A minibinder for a DUF5655 domain-containing protein

The target, a DUF5655 domain-containing protein from Candidatus Marsarchaeota group 2, or possibly one domain of it, has this sequence: MSSVFDRLSEDKKRVLSELRAQIMQLDSEIIEQVRPHRIVYSKNFLMMDFAEITLKGNAIQVTPISREANKTETVLVNDPESIQRAIDVVRAALKRLTD

The starting design is a minibinder of 63 residues: HKTLKEQALELMGAHPGEVRAVVAERTKDVPSEKEREELSGEILERIFERAVLSVEKKAAEAQ

Predicted starting complex, target first:
Amino acid sequence: MSSVFDRLSEDKKRVLSELRAQIMQLDSEIIEQVRPHRIVYSKNFLMMDFAEITLKGNAIQVTPISREANKTETVLVNDPESIQRAIDVVRAALKRLTD
Amino acid sequence: HKTLKEQALELMGAHPGEVRAVVAERTKDVPSEKEREELSGEILERIFERAVLSVEKKAAEAQ
């Protein structure tokens, strides 16, 4: 097995796949790295990571990575509405890299 | 033909000032020259790993 995400139910894998696709659509240079326990996103090969996907139990979590967000809220993702909230948070994190 | 790793090295070589700036910023607060050299190597390895993925993504998109 290559990651913890391979053990998700089919319904959660479908949700995860849609989430990943929408994150990658935010910018053509975004790089996705699937690691054993998380999926990490960077703006391009030179930039620091700006967002990650993790699991808490069987729940999909999206967390922006930012120095300004001391208690950045993790977004739980389980349906199209929560995907949209996660994308809004990730887009904000991506925009802050240009500051 | 070139491997993904060779293409990644070319990508990094096309942005030498930016690569140096990233390493300098990430190591500026490390006082020991030995520790700075070790950290710089780690940073360069991470940049390289991302460069390989960038090249791989662009190759897949070109098909």

The site on the target is made mostly of strands and loops. Target F45, in a loop, lies against binder L11 of helix 1, H15 of the following loop, and I47, R50 and A51 of helix 3. Its neighbour, target L46, meets E18 and V22 of binder helix 2. Further along helix 3, binder L53 and S54 rest on the target strand bearing I31 and Q33, and binder K57 reaches target M24 and the backbone of S28 and I30.

All structures and effects on binding described here are computed, not measured. Each mutant is made from the best design so far and compared with it, and its mutations are carried forward only where stated.

1. K57D is predicted to diminish binding greatly. In the starting design, the binder lysine lies against target M24 and hydrogen bonds to the backbone of target S28 and I30. Aspartate is much shorter and cannot donate hydrogen bonds to backbone carbonyls, which probably explains why the mutant has no reliable modelled position on the target.

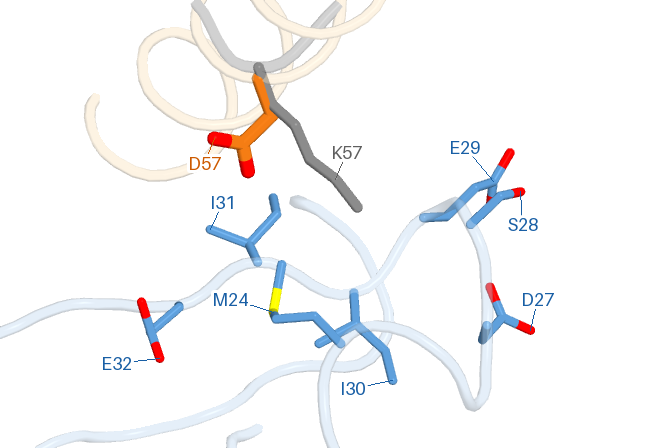
K57D laid onto the earlier design's pose, with the old side chain in gray, the new one in orange and target residues, including M24, S28 and I30, in blue. Only one of the repeated predictions is pictured each time, with dashes for its possible hydrogen bonds; the text goes by what most predictions agree on, which may be fewer bonds.

2. R26N with A51V gives a far poorer predicted binder. Binder R26, in helix 2, has no consistent partner at this stage, while A51 sits against target F45. The mutant cannot be placed with confidence. A branched valine may crowd the ring where a methyl group fits, but the effects of the two mutations cannot be separated.

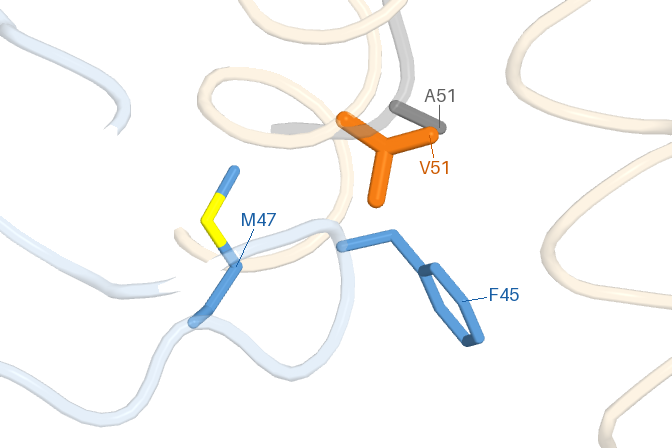
A51V beside target F45 and M47.

3. L11M leaves predicted affinity about the same. Methionine touches target F45 from helix 1 as leucine does, suggesting that either sizeable nonpolar side chain can cover this part of the ring. A hydrogen bond also appears between binder R50 and target S42, without evident benefit.

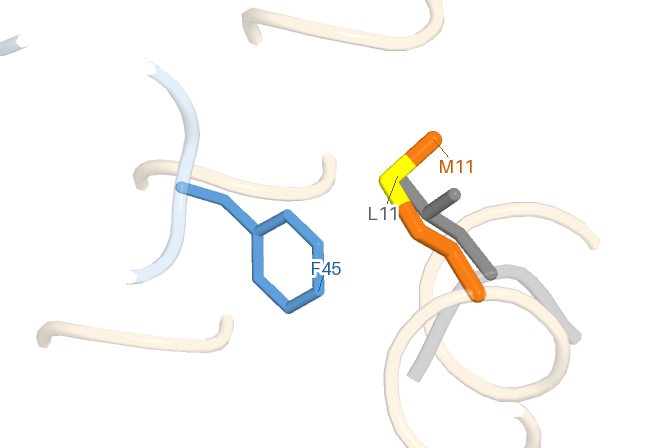
L11M beside target F45.

4. L11S is expected to hurt binding. The binder leucine that meets target F45 gives way to a small polar residue, and the arrangement of the complex becomes uncertain. Since methionine is tolerated here, the likely requirement is enough nonpolar bulk to reach the ring.

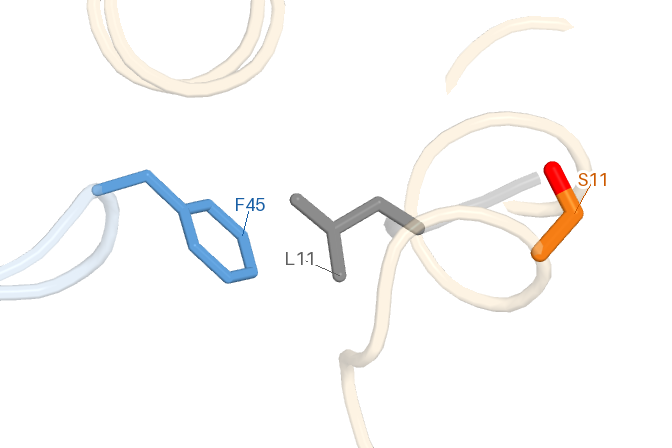
L11S laid onto the earlier design's pose, with target F45.

5. With G13A and G41L, predicted affinity increases. Neither binder position, in helix 1 and helix 3 respectively, contacts the target consistently before or after, although binder R26 now settles against target M47. Replacing flexible glycines may steady the helices, but neither mutation can be credited alone. Both are carried forward.

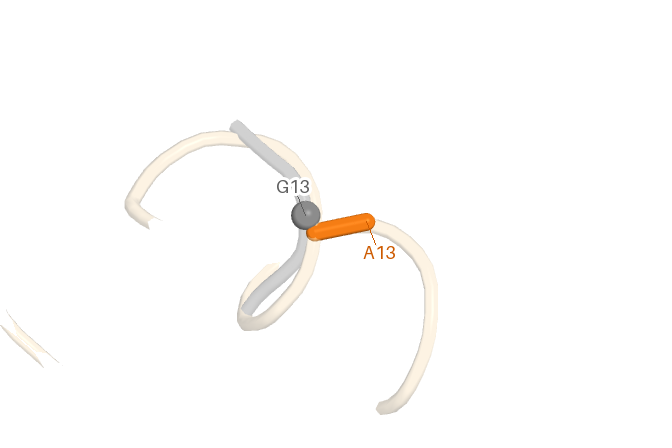
G13A, with no target residue near enough to be drawn.

6. R50Y with A51L is expected to hurt binding severely. In the best design so far, binder R50 lies against target F45 and M47 and forms a salt bridge with target D49, though it is also near the positive charge of target R35. Binder A51 touches F45 too. No dependable complex emerges for the mutant. Crowding at position 51 would fit both this result and mutant 2, but the rigid tyrosine could also be responsible.

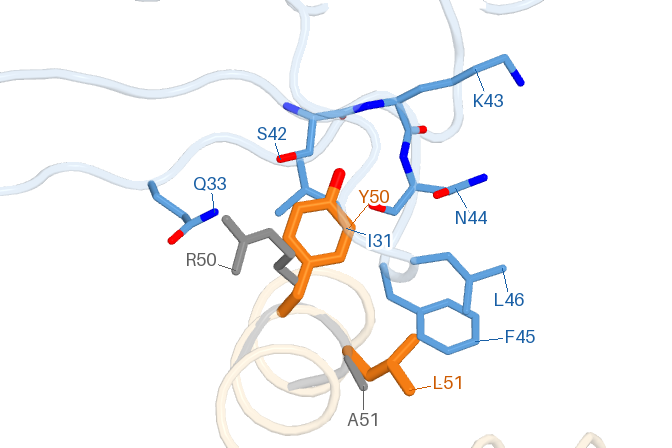
R50Y and A51L laid onto the earlier design's pose, with target residues including I31, Q33 and F45.

7. D29G makes little difference to predicted binding. This binder loop position has no lasting contact with the target as either aspartate or glycine. Binder V22 gains a contact with target M47, but the added packing brings no clear advantage.

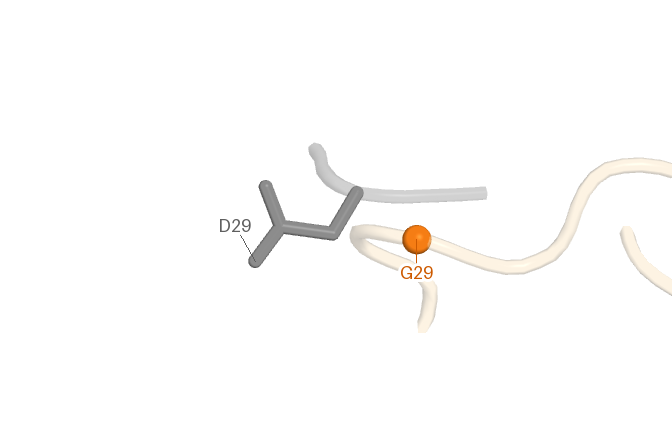
D29G, with no target residue close enough to appear.

8. With V19Q and S54W, predicted affinity decreases sharply. Binder V19, in helix 2, only grazes target F45 and L46, and S54 rests on target I31. How the mutant would sit on the target is unclear. Tryptophan may be too large for the space between binder helix and target strand, though a polar glutamine beside the nonpolar loop could contribute.

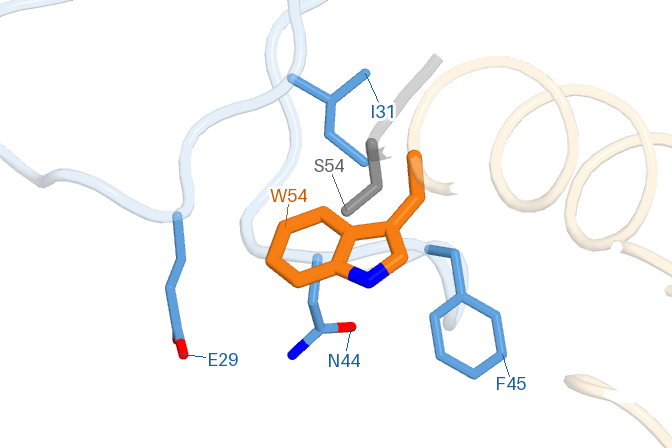
S54W among target E29, I31, N44 and F45.

9. R50L is predicted to boost binding greatly. Leucine keeps the arginine's contacts with target F45 and M47 and adds target I31 and Q33, so that one side chain spans loop and strand. The salt bridge from position 50 is lost, but binder R46 now pairs with target D49 and hydrogen bonds to target Q33, while binder V22 gains target M47. The position seems to suit a compact nonpolar residue, which also removes one positive charge from the vicinity of target R35. R50L is carried forward.

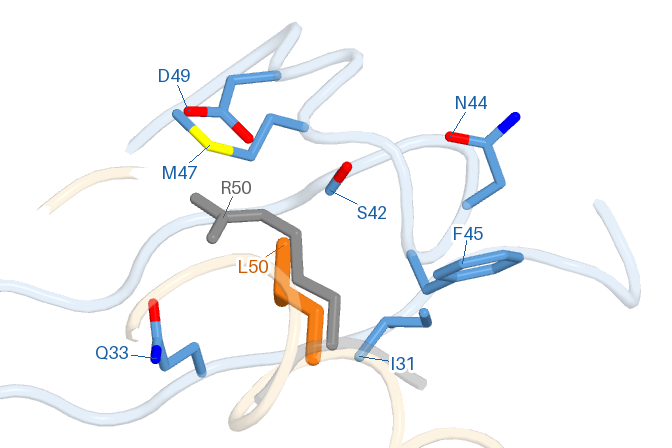
R50L among target residues including I31, Q33, F45, M47 and D49.

10. I47E yields a much poorer predicted binder. The isoleucine in binder helix 3 touches both target F45 and M47, whereas glutamate retains only M47. The likely cost is twofold: the aromatic ring loses a packing partner, and a carboxylate that prefers water is brought into a nonpolar patch.

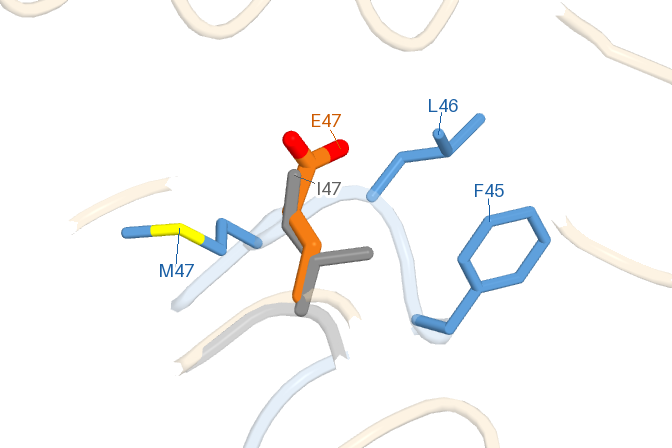
I47E beside target F45, L46 and M47.

11. A59N is expected to help binding. The position lies near the end of binder helix 3, and neither alanine nor asparagine engages the target consistently, so the contacts do not explain the gain. A59N joins G13A, G41L and R50L in the best design so far.

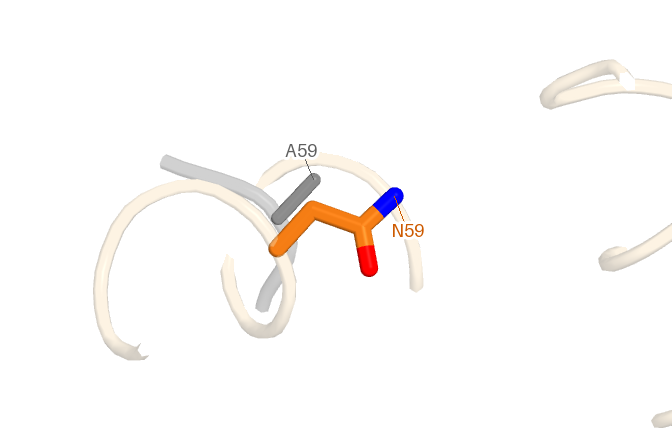
A59N, with no target residue within drawing distance.

12. L39A with S54A leaves predicted binding essentially unchanged. Binder position 39 has no regular target partner in either form. At position 54, alanine rests on target I31 as serine does, which suggests that the hydroxyl is dispensable. Binder L50 loses its own contact with I31 at no apparent net cost.

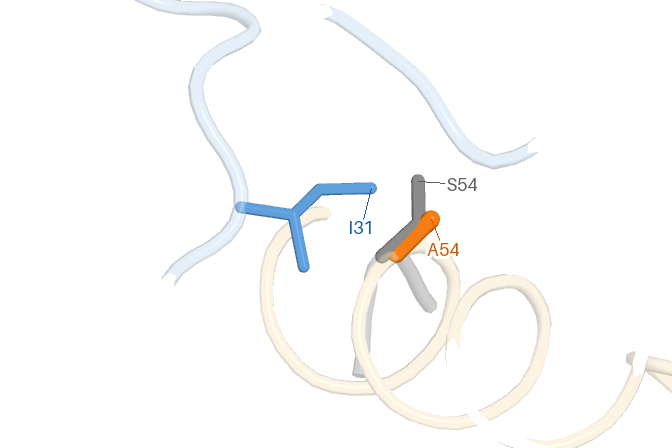
S54A beside target I31.

13. L53V is predicted to diminish binding markedly. The binder leucine covers target I31 and Q33, but valine reaches only I31. One helical turn away, binder K57 loses its contact with target M24 while gaining a hydrogen bond to the backbone of target I30. Nonpolar character alone seems insufficient here: valine is shorter and branches next to the backbone, which may alter how this end of the helix sits.

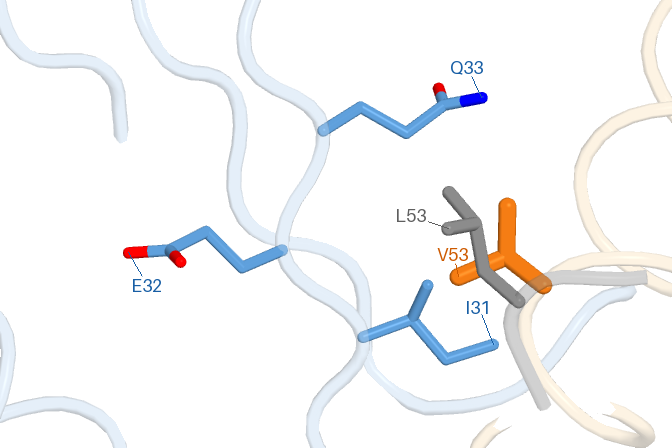
L53V beside target I31, E32 and Q33.

14. With E33G and S54A, predicted affinity holds roughly steady. Binder position 33, early in helix 3, makes no persistent target contact before or after, and alanine at 54 again touches target I31. Binder R26 is no longer close to the like charge of target R67, with no evident gain. Alongside mutants 8 and 12, this suggests that small size matters more than polarity at position 54, although each of these carries a second mutation.

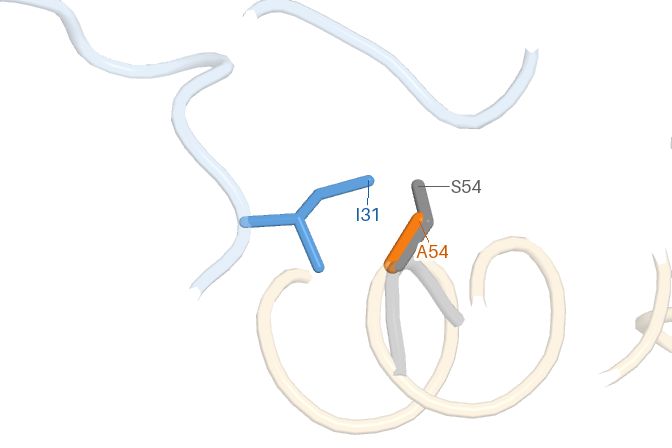
S54A shown with target I31.

15. E61A is expected neither to help nor to hurt appreciably. The binder glutamate merely brushes target S28, so alanine probably gives up little in losing that contact. New hydrogen bonds, from binder R46 to target S42 and from binder K57 to the backbone of target I30, do not translate into a predicted advantage.

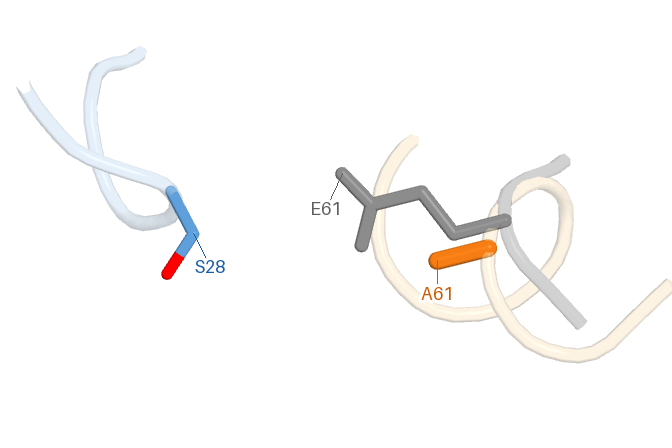
E61A near target S28.

16. R26E with E49R makes predicted affinity decrease steeply. Binder R26 hydrogen bonds to the backbone of target M47 and lies against both M47 and target R67, despite the like charge. Glutamate still touches M47 and forms a salt bridge with R67, but gives up the backbone bond. Binder E49 hydrogen bonds to target Q33, whereas arginine there finds no steady partner. In addition, binder R46 loses its bonds to target Q33 and D49, and binder L53 slips off Q33. The new salt bridge apparently cannot make up for the disrupted network, though the blame cannot be assigned to either mutation alone.

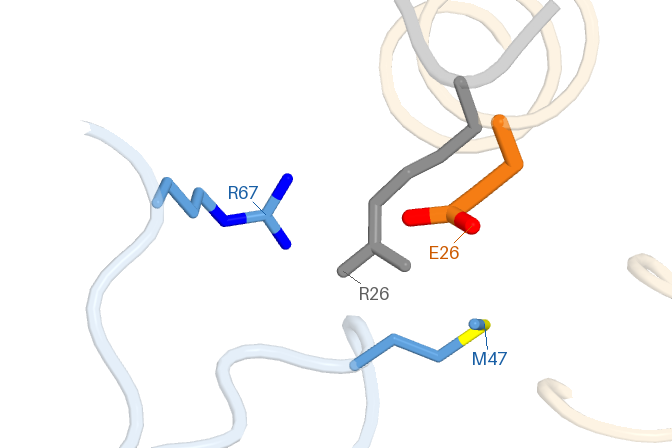
R26E beside target M47 and R67.

17. L39A gives about as good a predicted binder as the best design so far. Neither leucine nor alanine holds a contact with the target from this point in binder helix 3. In agreement with mutant 12, the larger side chain appears unnecessary for the modelled interface.

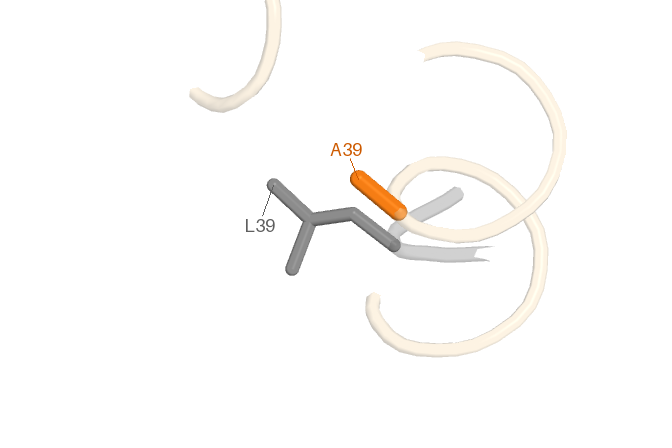
L39A, with no target residue near enough to be shown.

18. D29G has no appreciable effect on predicted affinity. As in mutant 7, but now with R50L and A59N present, the binder loop residue lacks a stable target partner in either form. Removing its charge presumably takes nothing from the interface.

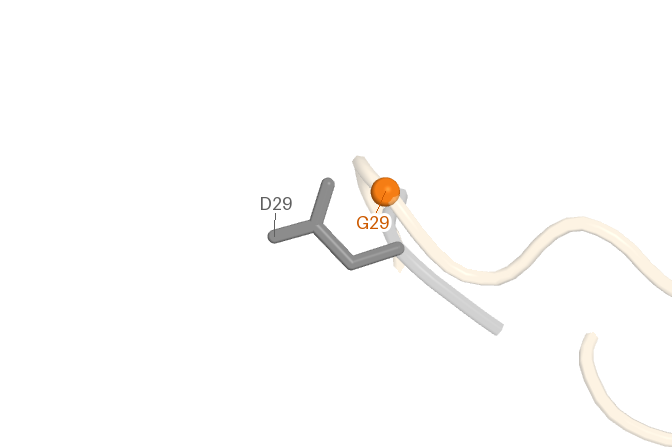
D29G, with no target residue close enough to be drawn.

The best design overall carries G13A, G41L, R50L and A59N. It is a far better predicted binder than the starting design, and its interface is modelled with confidence. Its sequence is: HKTLKEQALELMAAHPGEVRAVVAERTKDVPSEKEREELSLEILERIFELAVLSVEKKNAEAQ

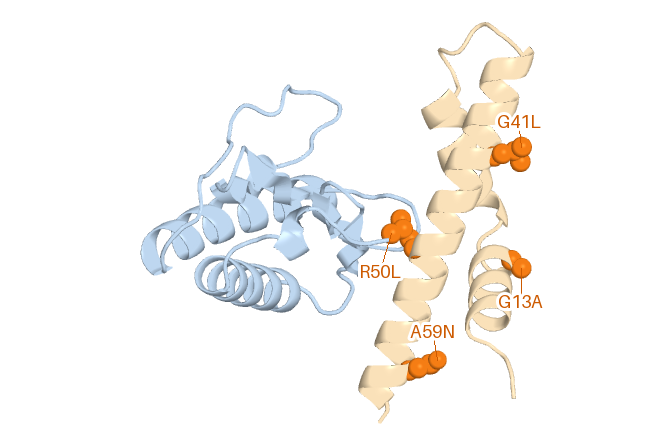
The whole final complex, with the target in pale blue, the binder in pale orange and the side chains changed by G13A, G41L, R50L and A59N as orange spheres.

The predictions favor a binder that surrounds the target loop F45, L46 and M47 with largely nonpolar side chains. Binder L11, M12, H15, I47, L50 and A51 gather around F45, while E18 and V22 cover L46. Position 11 accepts leucine or methionine, and position 47 suits isoleucine. Leucine at 50, the source of the one large predicted gain, links this cluster to the target strand at I31 and Q33. Along that strand, the favored binder residues are leucine at 53 and a small serine or alanine at 54.

Around this core, the predictions favor keeping the polar contacts: binder K57 with the target backbone at S28, binder R26 with the backbone at M47, binder R46 with target D49 and Q33, and binder E49 with Q33 as well. Outside the interface, they favor the paired replacement of helical glycines 13 and 41 and, for no evident reason, asparagine at 59, while binder positions 29, 33, 39 and 61 tolerate the smaller residues tried.

The mutations to avoid are those that put a small polar residue at binder position 11, an acid at 47 or 57, or a shorter branched residue at 53. Added bulk at 51 or 54 and charge reversal at 26 and 49 also look unfavorable, though that evidence comes only from double mutants.